A largely aromatic and aliphatic surface with charged groups at its edges poses a double problem: a binder must cover the rings closely without stranding a charge. Here that surface is formed by strands and loops of a DUF1794 domain-containing protein from Chitinophagaceae, and the binder is a helical, 94-residue minibinder. Binding is judged from predicted structures, so structures and outcomes alike are computed rather than measured.

Target sequence: MKMSVLKPALIGIGLCISGALQAQQSTVKSAPWEKYAFLIGDWVGEGNGQPGQGTGYFSIRPDLDARILVRKNHTEYPATPKKAAFTHDDLMIIYADRPGELSKAIYMDNEDHTIHYTITFSDDQKTIVFTSTATEGGPAFRLSYTQLDAATLTLKFEIAPPGNPVVFNPYLEGKVHRKK

Starting binder: MPLIASLRKFLDVKSKEEAQRLKDEFREDFPEFFIVPESASSNDPTRLTAAFFTSAANRLLGEDYKTPEEFERALAEFKRQVREYLAELERLER

The predicted pose of the binder on its target:
């Protein structure tokens, strides 16, 4: 895999914190997305131009007065001798069933897929793992984001066939860089 | 069916290097099976079976084997899975 090395963009996650700086340093409440902070921003992935490699970008931003996060993802796949060019778009909402830490996600795309995830965190809090619930003898999916540095994530997408035990196998891996 | 013919080649693989070359060829011939992670959740059973094959090949190729016997066991299990996927693809063709 060839990765373009991008310098870290100093696009601070500038939450508009009006008028609360002094008090919040002494009594700051955790935002429901606090453990997701390294994911917030605009991200650019690079396909290498090989068949089956797309190019794309996604954003993750707070919404609904910081009660959820929304991921919007756009990927373009160039034409190959066997297949016309096409575009993949998806949307994922990261939420909680009740007030508190965000713990679930729902994914939808322009290919009629819907995936329900539960979310877990690594002990060092540098990896966030989205694990689908198995449905009706279907596969399970696991999406992981790992922070490599302030401007770089790795992504890992895994698939598990129906079975007992459930065994996740690697399907796709890649790196994304924070847009300046 | 070109997909079935391509998977059958993996039944004769004897080394990790040979499996990698065949996977590279498979990716070139069927780029649509490497497009988006979530396409594996498709309602199309052929695409789903190809995704299972791709992930099984990734597992075989991504592991470090300490002994030749470990690799031979992984390769045998991989070939068992390939036969299962071939049977499914042949059933779907009917």

## Mutant 1: F52Y and T54I

In binder helix 5, Phe52 rests on target Pro139, Ile159, Pro161 and Pro162, and Thr54 on target Tyr171. Computed against the starting design, the pair is positive for binding and is carried forward. Both new residues keep the same partners. Isoleucine may suit the tyrosine ring better than polar threonine, but neither replacement is isolated.

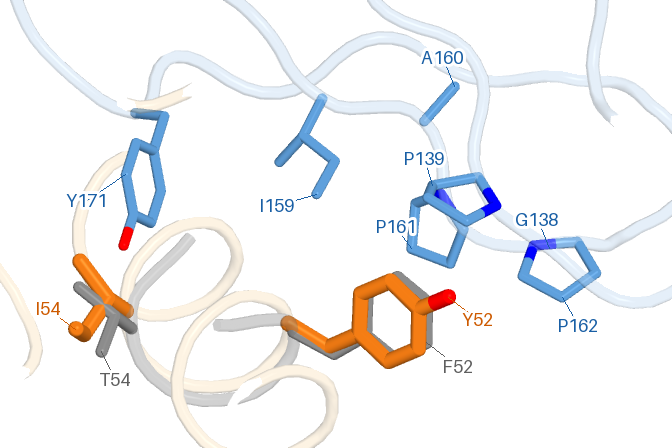
F52Y and T54I near target Pro139, Ile159 and Tyr171, with old side chains gray, new ones orange and target residues blue. Here and below, any dashes link polar atoms that lie close in one sampled model; the text follows the consensus of the predictions, so the two can differ.

## Mutant 2: E38W and R59N

Binder Glu38 lies against target Tyr107, Ile115 and Phe157, while Arg59 hydrogen-bonds to target Asn169 and the Phe168 backbone. Benchmarked against the best design so far, this mutant ranks far lower for predicted binding. Trp38 makes only glancing contacts, Asn59 loses the backbone bond, and binder Val36 and Pro37 lose contacts too. The indole may be too bulky to seat.

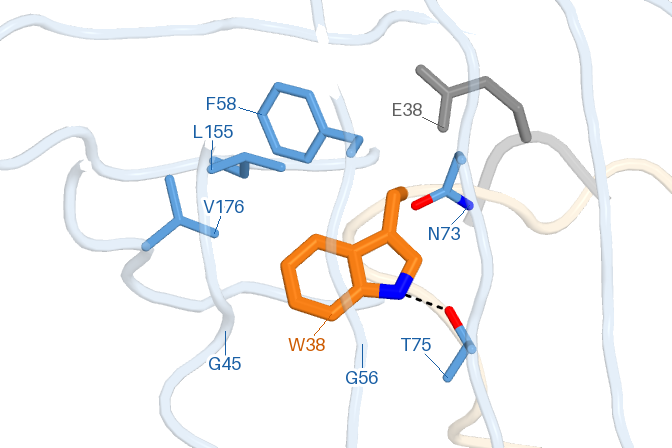
E38W near target Phe58, Asn73 and Thr75, with the old binder laid onto the new pose.

## Mutant 3: F30M and S55P

Binder Phe30, in a loop, grazes target Lys82, and Ser55 in helix 5 meets target Asn169. The mutant is predicted to underperform the best design so far by a wide margin. No reliable binding arrangement emerges. Proline probably disrupts the helix, though Met30 may contribute.

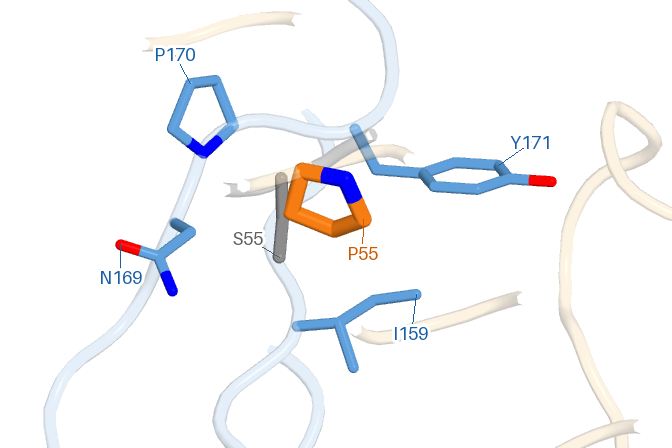
S55P beside target Asn169, Pro170 and Tyr171.

## Mutant 4: R47Y and Y52R

Binder Arg47 forms a salt bridge with target Glu111, and Tyr52 covers the target's proline-rich patch around Ile159. This mutant is expected to bind much worse. Its placement on the target is uncertain. Putting a charge on a nonpolar patch is a plausible cause, as is losing the salt bridge.

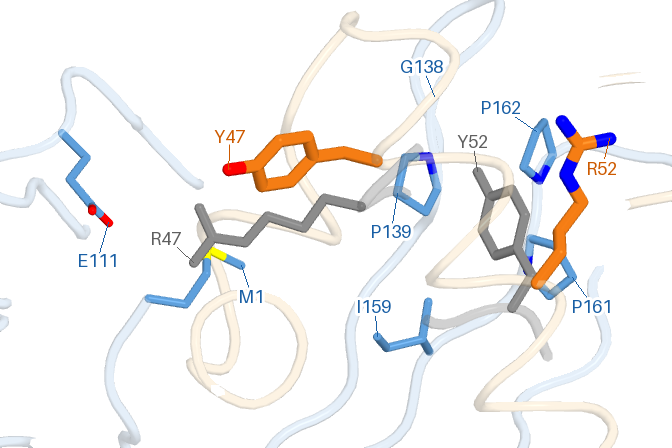
Y52R and R47Y with target Glu111, Pro139, Ile159 and Pro161.

## Mutant 5: P37I and S55N

Pro37, in binder helix 4, sits against target Phe157, Tyr171 and Leu172; binder Ser55 touches target Asn169. The pair amounts to a large predicted loss for binding. The complex cannot be modelled with confidence. Isoleucine may alter the start of the helix, or asparagine may crowd the target.

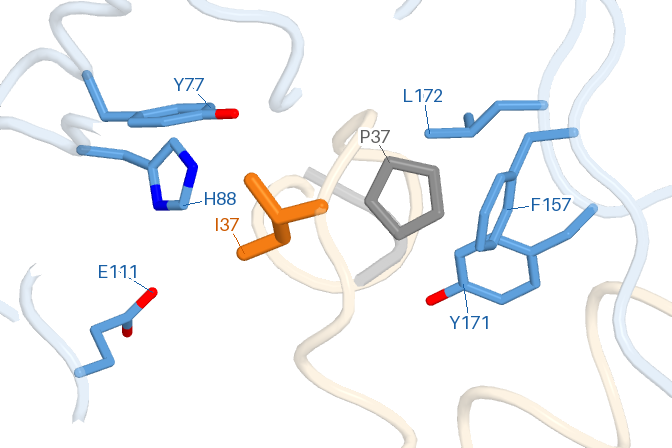
P37I near target Phe157, Tyr171 and Leu172, with the mutant laid onto the earlier design's pose.

## Mutant 6: P31L and A56I

Binder Pro31 contacts target Pro51 and Thr80, while Ala56 only brushes target Asn169. Computed against the best design so far, the outcome is flat for binding, and the pair is not kept. Leu31 meets target Gly52 instead, and Ile56 remains peripheral, suggesting that both positions have room to spare.

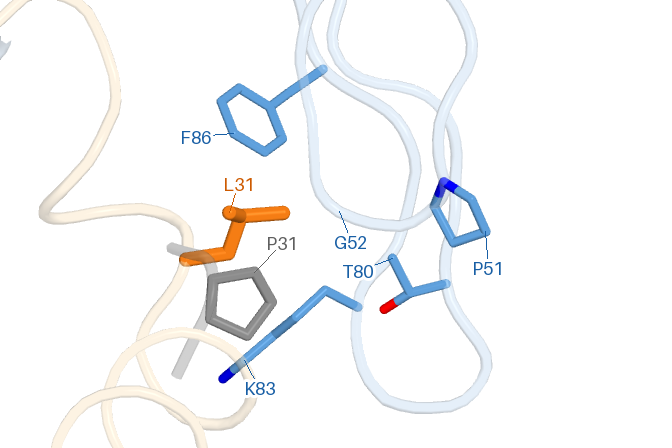
P31L near target Pro51, Gly52 and Thr80.

## Mutant 7: S55G

The sole replacement removes the side chain of binder Ser55, which lies against target Asn169. The mutant ranks higher for predicted binding and becomes the best design so far. Gly55 lightly touches target Asn169 and Pro170, and binder Ser39 gains a hydrogen bond to target Glu111. Less bulk may let the helix settle, consistent with the poor showing of the mutants carrying proline or asparagine here.

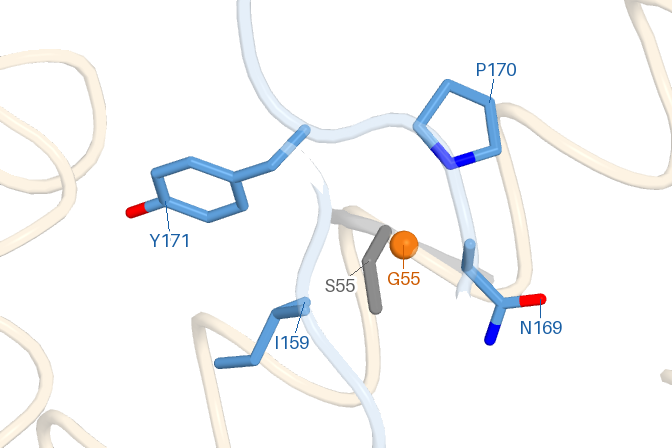
S55G beside target Asn169, Pro170 and Tyr171.

## Mutant 8: E38A and A40I

In binder helix 4, Glu38 contacts target Tyr107, Ile115 and Phe157 and hydrogen-bonds to target Tyr117; Ala40 skims target Phe141 and Ile159. The mutant is predicted to perform like the best design so far and is set aside. Ala38 retains only target Tyr107, whereas Ile40 presses on target Phe141, Ile159 and Tyr171. Gain and loss may cancel.

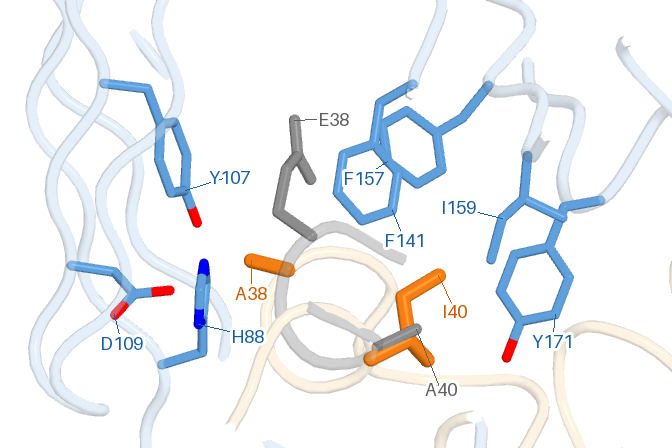
E38A and A40I among target Tyr107, Phe141, Phe157 and Ile159.

## Mutant 9: D29E and I35Y

Binder Asp29 lies just within reach of target Lys82, and Ile35 in helix 3 rests on target Tyr77 and Phe86. Expected binding is about the same, so neither replacement is retained. Both new residues hydrogen-bond through the backbone, to target Lys82 and Tyr77 respectively, but binder Glu38 and Ser39 lose their hydrogen bonds. The added ring finds no new partner.

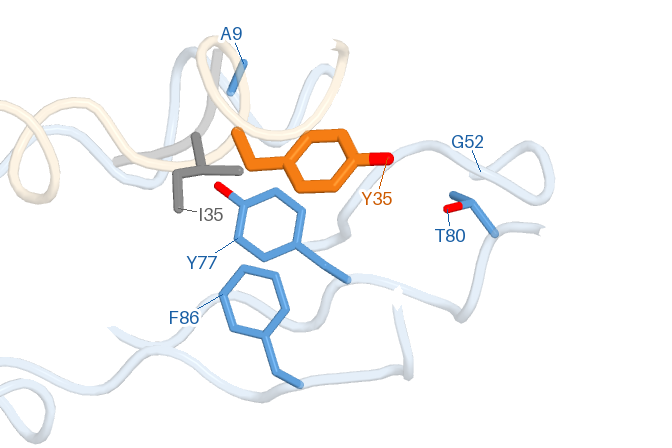
I35Y with target Gly52, Tyr77 and Phe86.

## Mutant 10: I35E and S41A

Binder Ile35 contacts target Tyr77 and Phe86, and Ser41 in helix 4 contacts target Phe141. Together the replacements are a large predicted gain for binding and are carried forward. Glu35 keeps both rings and adds target Gly52, a backbone hydrogen bond to target Tyr77 and a salt bridge with target Lys83. Ala41 nestles against target His113, Ile115 and Phe141. Charge pairing and removal of a hydroxyl from a largely nonpolar contact could each help.

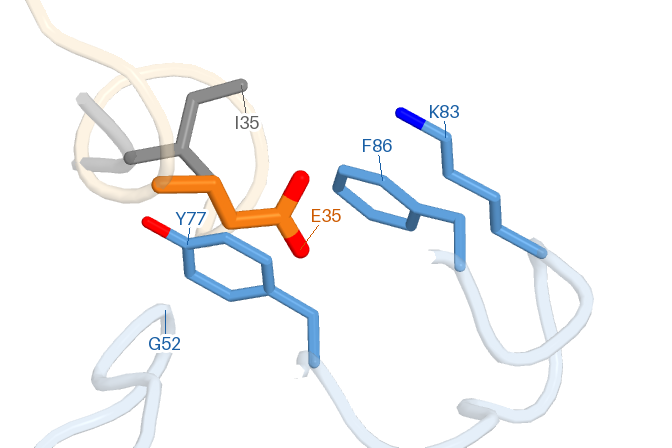
I35E with target Gly52, Tyr77, Lys83 and Phe86.

## Mutant 11: E32L and Y85F

Binder Glu32 grazes target Lys82, while Tyr85 in helix 6 has no persistent target contact. The computed outcome is strongly negative for binding. Leu32 leans on target Lys83, Phe85 stays off the interface, and binder Arg27, Glu28 and Pro31 stop packing against target Pro51. Losing an acid near two lysines may matter, but an effect on the binder's fold is also possible.

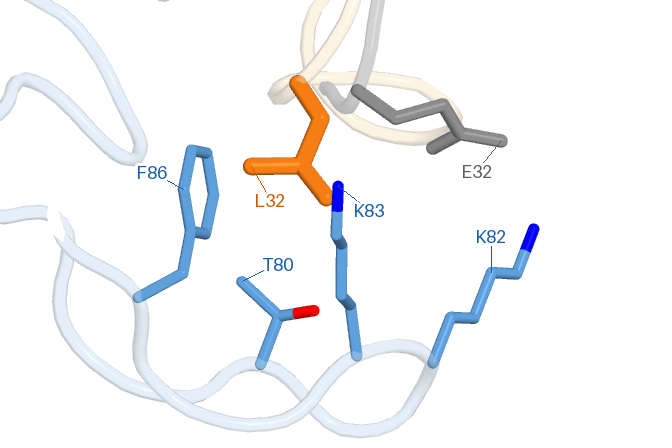
E32L near target Lys82, Lys83 and Phe86.

## Mutant 12: I54F and A56H

Binder Ile54 rests on target Tyr171, and Ala56 sits at the fringe of target Asn169. Against the best design so far, this mutant ranks far lower for predicted binding. Both new rings touch the target only lightly, and binder Arg27 and Asp29 lose hydrogen bonds. Since isoleucine was tolerated at 56, phenylalanine fitting poorly at 54 is plausible, though histidine is not cleared.

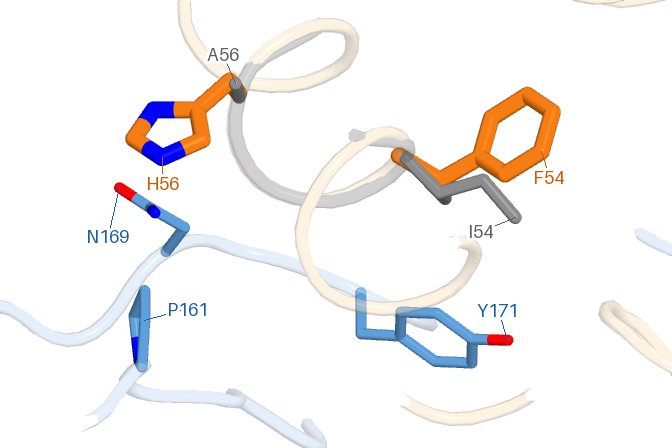
I54F and A56H with target Pro161, Asn169 and Tyr171.

## Mutant 13: F34T and R47I

Phe34, in binder helix 3, covers target Leu172, and binder Arg47 now hydrogen-bonds to target Tyr171. The mutant is predicted to fall well short of the best design so far. Thr34 scarcely reaches target Tyr171, Ile47 has no lasting contact, and the binder shifts, pulling its Arg27 from target Gln50 and Pro51. The lost ring may have anchored this end.

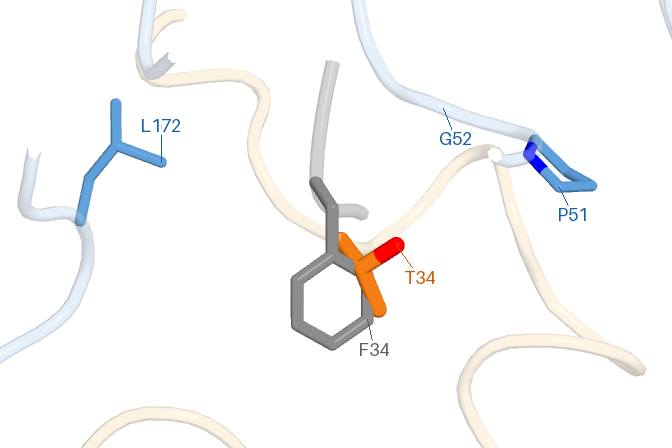
F34T near target Pro51, Gly52 and Leu172.

## Mutant 14: R47Y and L48P

In binder helix 5, Arg47 bonds to target Tyr171 and Leu48 contacts target Pro139. The mutant is expected to bind about equally well and is not adopted. Tyr47 makes no steady contact, and Pro48 only brushes target Pro139. Arg47 thus appears dispensable, which points toward Y52R and F34T as the likelier causes of the losses in mutants 4 and 13.

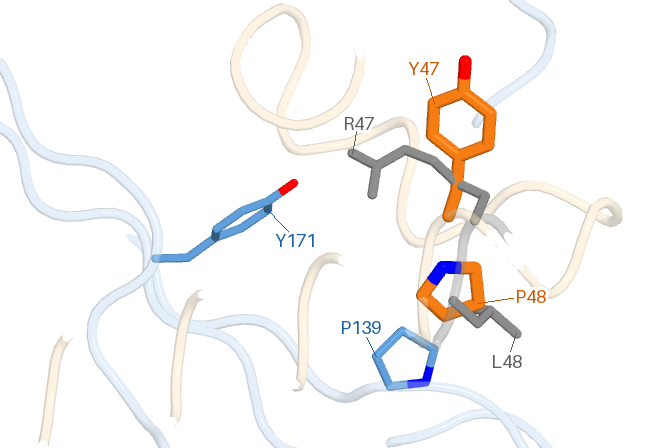
L48P and R47Y with target Pro139 and Tyr171.

## Mutant 15: P37E and Y52K

Binder Pro37 sits on target Phe157, Tyr171 and Leu172, and Tyr52 spans target Pro139, Ile159, Pro161 and Pro162. The pair is a large predicted loss for binding. Glu37 makes only faint contacts, and Lys52 keeps just target Pro161. Both put charge on nonpolar surfaces, which probably explains the result.

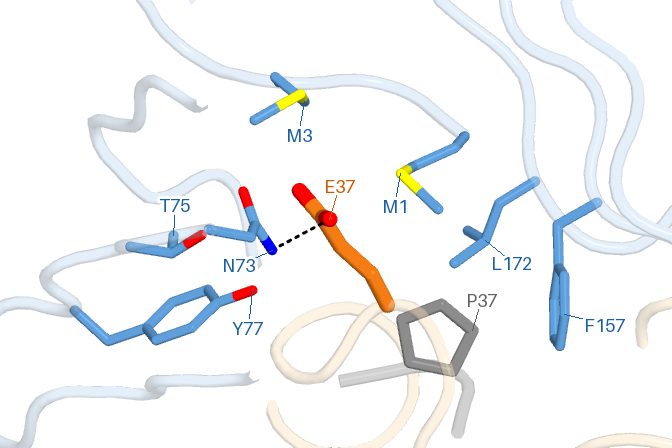
P37E near target Tyr77, Phe157 and Leu172.

## Mutant 16: R27H and N58Y

Binder Arg27, in helix 2, contacts target Gln50 and Pro51 and hydrogen-bonds to the latter's backbone; binder Asn58 bonds to the backbone of target Pro170 and Tyr171. Computed against the best design so far, the outcome is negative for binding. His27 preserves the arginine's contacts, while Tyr58 touches the same target residues without the hydrogen bonds. Losing the amide is the likelier cause.

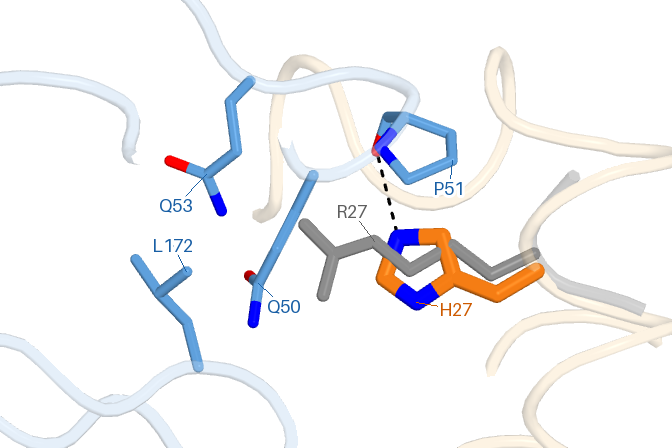
R27H with target Gln50, Pro51 and Gln53.

## What the predictions favor

The best design overall is mutant 10, carrying I35E, S41A, F52Y, T54I and S55G. It has a confidently modelled interface and is predicted to bind far better than the starting design.

Final binder: MPLIASLRKFLDVKSKEEAQRLKDEFREDFPEFFEVPESAASNDPTRLTAAYFIGAANRLLGEDYKTPEEFERALAEFKRQVREYLAELERLER

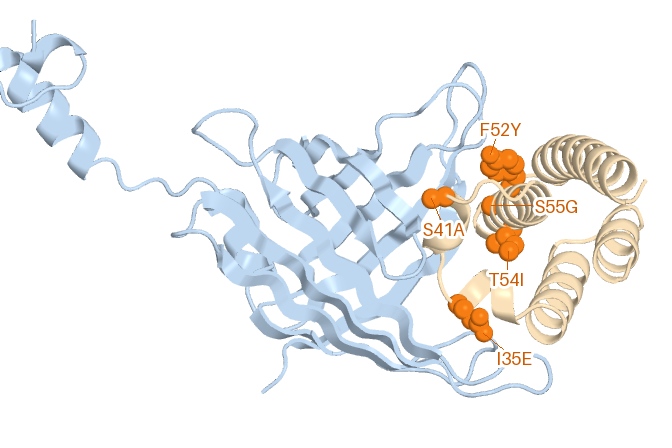
The final complex, with the target pale blue, the binder pale orange and side chains that differ from the start as orange spheres.

Most replacements were tested in pairs, so single-position preferences are largely inferred. The predictions favor a core of closely fitted, uncharged binder residues: Phe34 on target Leu172, Pro37 on target Phe157 and Tyr171, a small Ala41 by target Phe141, an aromatic at 52 over the target prolines, and Ile54 on target Tyr171. Glycine is preferred to serine at 55.

Polar groups are favored where they have partners, notably binder Glu35 beside target Lys83 and binder Asn58 against the backbone of target Pro170 and Tyr171. Binder positions 31, 47 and 48 appear more forgiving. The predictions argue against charge at 37 or 52, bulky rings at 38, 54 or 58, larger residues at 55, shrinking Phe34 and, less certainly, removing the acid at 32.